The target is a DUF2187 domain-containing protein from Bacillaceae.

Target sequence: MDAFANKQRTLQNVQVGDLVLCSRHGIAFFGTVTKVKESSVIVKLSQEDAQKLDLETPFTVVSHKNYVIKQ

Starting nanobody, numbered sequentially along the chain: EVQLVESGGGLVQPGGSLRLSCAASGFTIRDYVMAWFRQAPGKEREFVAESTFLGPPDYGASVVGRFTMSRDDSKNTVYLQMNSLRAEDTAVYYCAADEIYVEGSGYEYWGQGTLVTVSS

Folding the sequences together gives this model.
Amino acid sequence: MDAFANKQRTLQNVQVGDLVLCSRHGIAFFGTVTKVKESSVIVKLSQEDAQKLDLETPFTVVSHKNYVIKQ
Amino acid sequence: EVQLVESGGGLVQPGGSLRLSCAASGFTIRDYVMAWFRQAPGKEREFVAESTFLGPPDYGASVVGRFTMSRDDSKNTVYLQMNSLRAEDTAVYYCAADEIYVEGSGYEYWGQGTLVTVSS
């Protein structure tokens, strides 16, 4: 049994469409979950935050341990 | 028409290495989450690795540190480098794909699989 993955799904209960507050290299940003993957989510960010993070697109991958669900 | 074709499977000794390939057609892999799964006889399908151009690959706990997933966008192909192979790595390995920019979970496209046997 993968206790980490089970705890993440059960405790986080993250779904597509959720608003999440993410952290990366000391930078906090909001994202909307567009995909839920085994170890991470794909989130869509504002254009402003994508630029601050030097991203090619307004999408990025965030590990399940690096965000919290907001409503 | 979308196709995923795995290759590179075979018989290898414990401790050995093998490199799997998955050639994609009908779509551009840069727009997709690409993944490897495996299924051993009598067991449920197990996540092995996933990759997007959006960040580094993620790995399943049973293979982290031994397997490396990579992409070659110019060849529209993903790879799985498998090192330090063990008997428990014996399985059919599947390539899978799902669109990055379309909301959803799970994988829409799957290859037919390539068999890896690790045995003395």

All structures and binding outcomes here are computed predictions, not experimental measurements.

The first trial is E103Q, in the nanobody's CDR3, where the glutamate lies against target V16 and T34. The predicted effect is neutral, and the starting design stays. Glutamine makes the same contacts, so the charge seems to matter little here.

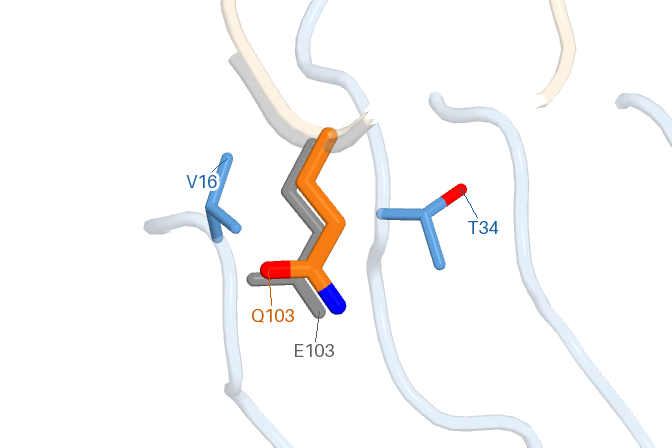
E103Q beside target V16 and T34, with the old side chain gray, the new one orange and the target's residues blue. These views use one predicted model apiece and draw its polar contacts as dashes; only those that persist from model to model count as bonds in the text.

Next, D58L replaces a CDR2 aspartate that rests on target S39. The variant ranks higher and becomes the best design so far. Leucine still meets S39, and an uncharged side chain probably costs less to bury there than a carboxylate.

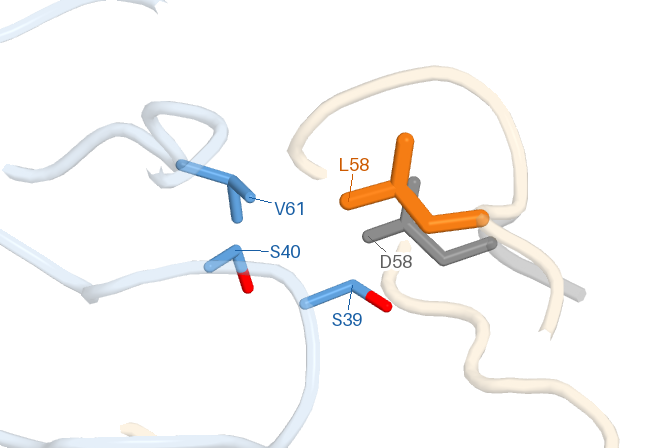
D58L with target S39, S40 and V61.

I100E/G106D alters two CDR3 residues: I100 contacts target I42, and the backbone of G106 hydrogen-bonds to target K37. The predicted effect is strongly negative, with no reliable placement of the nanobody. A charge beside hydrophobic I42 could be responsible, as could a side chain where glycine approaches the target.

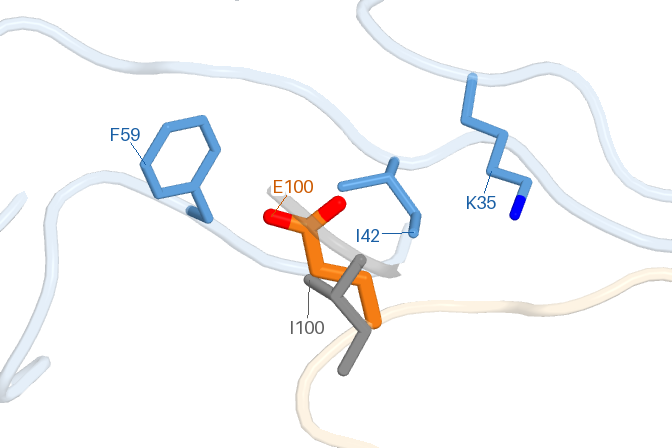
I100E with target K35, I42 and F59.

L54W/I100L pairs a different substitution of I100 with one at L54, which sits in CDR2 against target F59, T60 and V61. This design is predicted to bind more tightly, and both mutations are kept. W54 holds those contacts and adds I42, which L100 only grazes. Nanobody L58 now reaches target S63 and E50 gains contacts, while T52 loosens from target V61. The broad indole plausibly covers this hydrophobic strand surface better, though the two mutations are not separated.

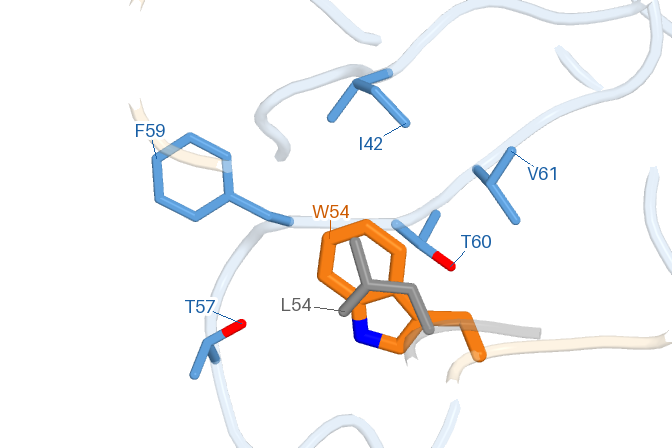
L54W with target I42, T57, F59, T60 and V61.

In E103S/G104D, the nanobody gives up the glutamate on target V16 and T34 and a glycine that pairs backbone to backbone with T34. The variant ranks far lower. S103 hydrogen-bonds to the T34 backbone and D104 forms a salt bridge with target K35, but these apparently cannot replace the original packing and backbone pairing.

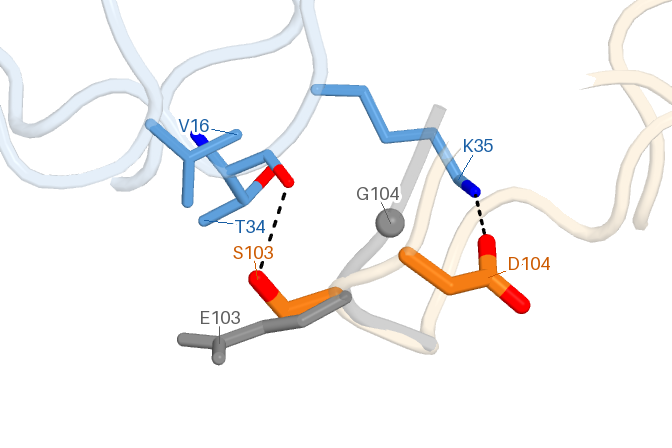
E103S/G104D with target V16, T34 and K35, the old binder superimposed on the new pose.

The sixth trial is E50D/E99H. In CDR2, E50 hydrogen-bonds to target S40 and the backbone of E38 and S39, despite lying near E38's negative charge; in CDR3, E99 bonds through its backbone to target K35. A weaker binder is expected. H99 keeps its bond, whereas D50 loses its hydrogen bonds and remains near the like charge, suggesting that aspartate is too short. Nanobody G104 gains a bond to K35, but G106 loses its bond to K37.

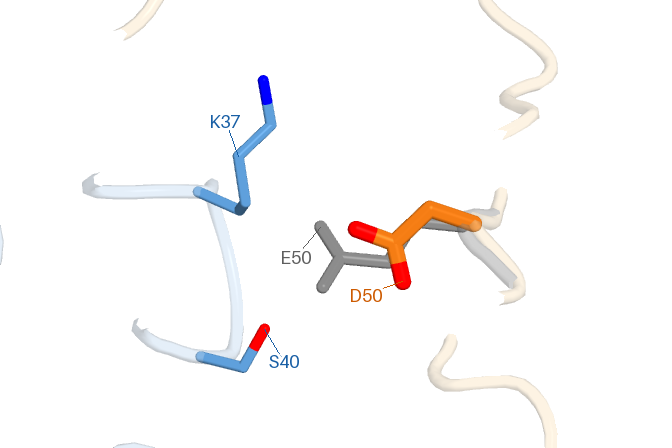
E50D with target K37 and S40, the old binder superimposed on the new pose.

L58V shortens the leucine lying across target S39 and S63. Predicted binding is much weaker, and no convincing complex emerges. Valine branches right next to the backbone, so it may lack leucine's reach or fit the local backbone poorly.

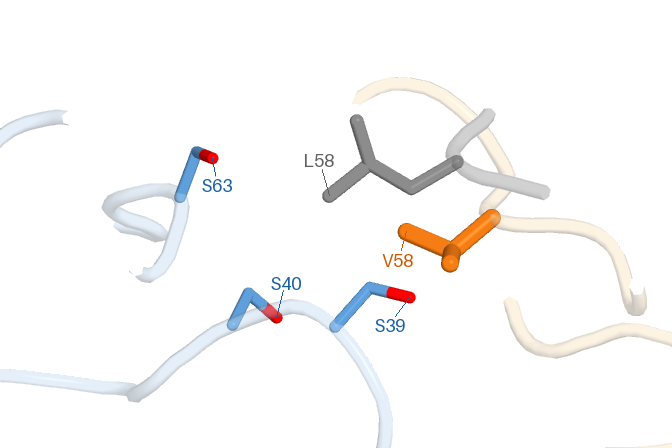
L58V with target S39, S40 and S63.

W54F puts a smaller aromatic in place of the tryptophan covering target I42, F59, T60 and V61. It ranks lower. Phenylalanine touches the same four residues, and nanobody F47 and L100 even gain contacts, so the contacts alone do not explain the drop. The larger ring probably buries more surface.

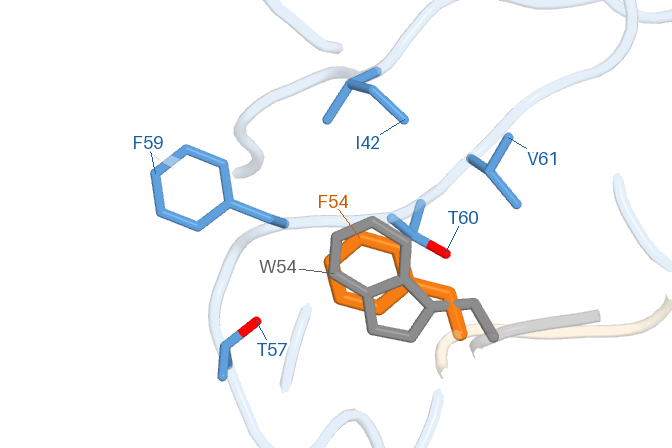
W54F with target I42, T57, F59, T60 and V61.

T52N/E103F changes a CDR2 threonine that brushes target I42 and V61, along with the glutamate on V16 and T34. This is expected to be a much weaker binder, and its position on the target is uncertain. Asparagine may be too polar for its neighbors, or phenylalanine too bulky.

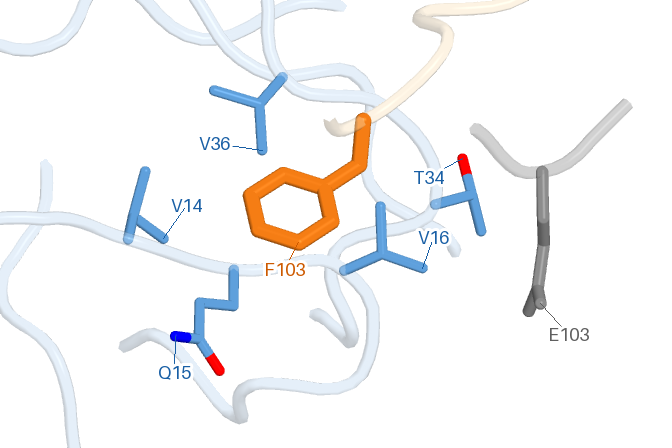
E103F with target V14, Q15, V16, T34 and V36, the variant superimposed on the earlier design's pose.

E103A/S105A trims that same glutamate and a CDR3 serine that hydrogen-bonds to the backbone of target V36. The predicted effect is large and negative. A103 only skims the surface and A105 has no lasting contact. Nanobody F47, E50 and T52 gain contacts, but these seem not to compensate for the loosened CDR3.

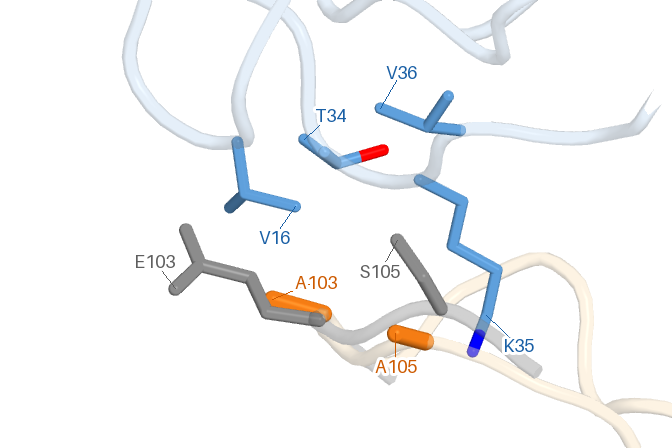
E103A/S105A with target V16, T34, K35 and V36.

Both residues mutated in V33S/G106N meet target K37, the CDR1 valine by packing and the glycine through its backbone. The design ranks far lower and yields no dependable pose. Serine offers the lysine's aliphatic stem less nonpolar surface, and asparagine may crowd the backbone bond; either could account for it.

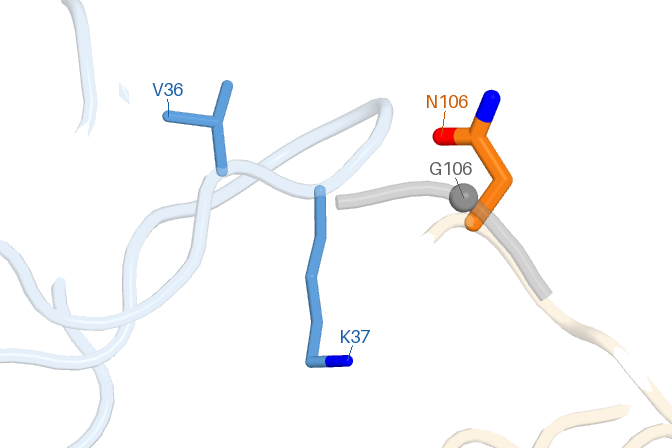
G106N with target V36 and K37.

W54Q/G104N replaces the tryptophan on the target's I42 and F59 to V61 patch and the glycine paired with T34. The nanobody is predicted to bind far more weakly. Q54 shifts toward target L55, E56 and T57, making several hydrogen bonds, while N104 hardly reaches K35. Framework F37 and F47 also lose target E38. The new polar contacts look like a poor exchange for hydrophobic cover and backbone pairing.

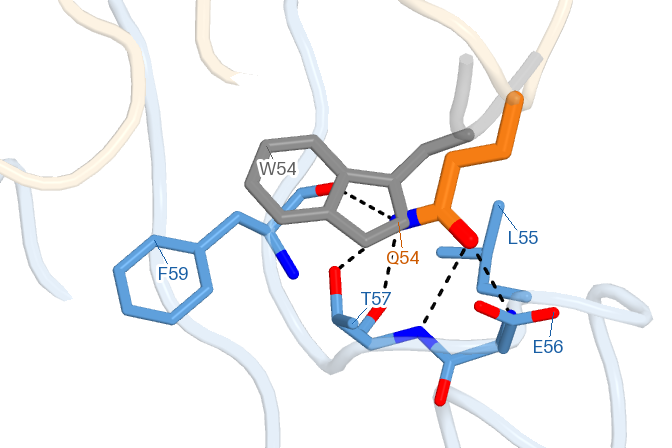
W54Q with target L55, E56, T57 and F59, the old binder superimposed on the new pose.

V33I/Y107W enlarges two nanobody residues, in CDR1 and CDR3, that lie against target K37. The predicted effect is positive, making this the best design so far. Both still contact K37, and W107 also packs against and hydrogen-bonds to target E38. Nanobody F47, E50 and T52 gain contacts too. Fuller enclosure of the target loop is a likely reason, though neither mutation is tried alone.

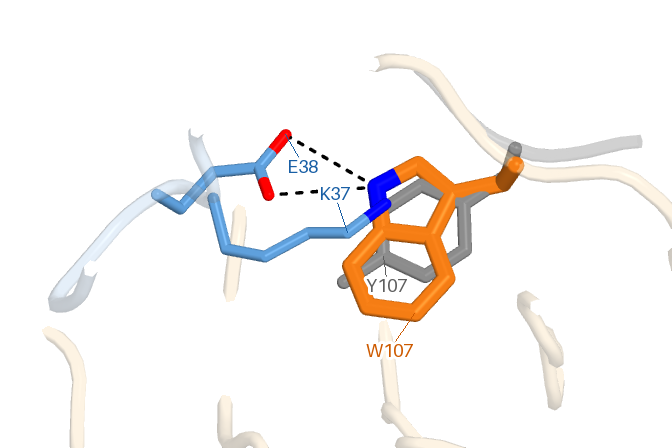
Y107W with target K37 and E38.

In L100Q/G106W, the leucine now resting on target I42 changes together with the glycine bonded to K37. The variant ranks much lower, with no trustworthy binding mode. Every G106 replacement has had this result, suggesting that there is no room for a side chain, but each came with a second mutation that removed a hydrophobic residue.

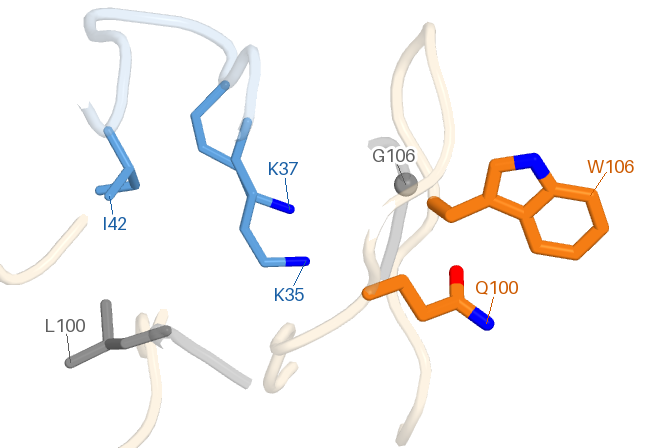
L100Q/G106W with target K35, K37 and I42, the variant superimposed on the earlier design's pose.

F53K/E99N replaces a CDR2 phenylalanine in faint contact with target E56 and the glutamate whose backbone bonds to target K35. A stronger binder is expected, and both mutations carry forward. K53 makes no persistent contact and N99 keeps the same backbone bond, so the contacts leave the gain unexplained. Reducing the nanobody's negative charge might contribute.

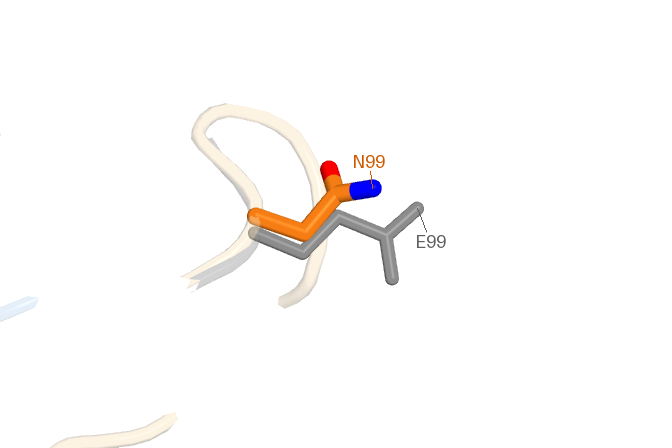
Close-up of E99N, with no target residue near enough to be drawn.

L58T/Y101L alters the leucine on target S39 and S63 and a CDR3 tyrosine on target F59. It ranks far below the best design so far. T58 hydrogen-bonds to S39 but loses S63, L101 still touches F59, and nanobody G104 loses its bond to K35. Threonine shares valine's short, branched shape, which may again be the problem, although losing the aromatic ring at 101 could also matter.

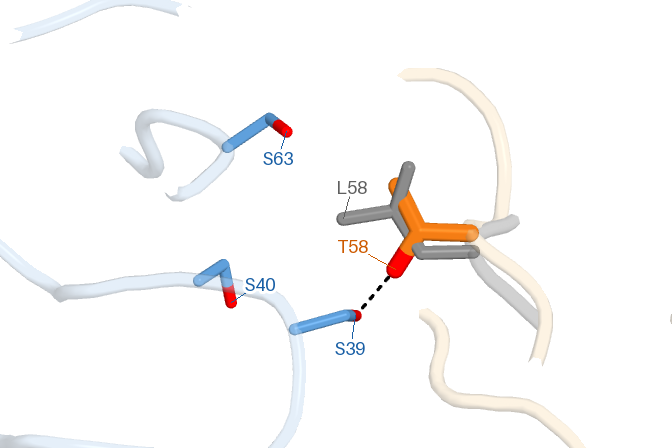
L58T with target S39, S40 and S63.

The best design overall carries V33I/F53K/L54W/D58L/E99N/I100L/Y107W. It ranks far higher than the starting nanobody, and its interface is predicted with confidence.

Final sequence: EVQLVESGGGLVQPGGSLRLSCAASGFTIRDYIMAWFRQAPGKEREFVAESTKWGPPLYGASVVGRFTMSRDDSKNTVYLQMNSLRAEDTAVYYCAADNLYVEGSGWEYWGQGTLVTVSS

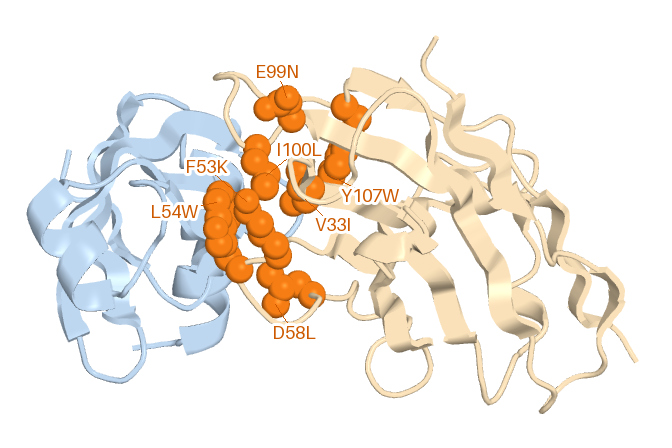
The final complex, with the target pale blue, the nanobody pale orange and the side chains that differ from the start as orange spheres.

The predictions favor a binder that follows the target's T34 to K37 stretch with backbone hydrogen bonds. That means keeping glycine at nanobody 104 and 106, serine at 105, and glutamate or glutamine at 103, with D98 forming salt bridges to target K35 and K37. Around the target's K37 to S40 loop, they favor isoleucine at nanobody 33, tryptophan at 107 and the long reach of E50, supported by framework F37 and F47. The hydrophobic surface of target I42, F59 and V61 is best served by tryptophan at nanobody 54, with Y101 alongside and a nonpolar residue at 100. Target S39 and S63 suit leucine at 58.

The changes to avoid are short, beta-branched residues at 58, smaller side chains at 50, 54 or 103, polar replacements facing the hydrophobic patch, and side chains on the two CDR3 glycines. Most of these preferences come from paired mutations, and only those at 54 and 58, along with the tolerance for Q103, rest on single changes. In these predictions, a new hydrogen bond or salt bridge does not make up for lost packing or backbone pairing.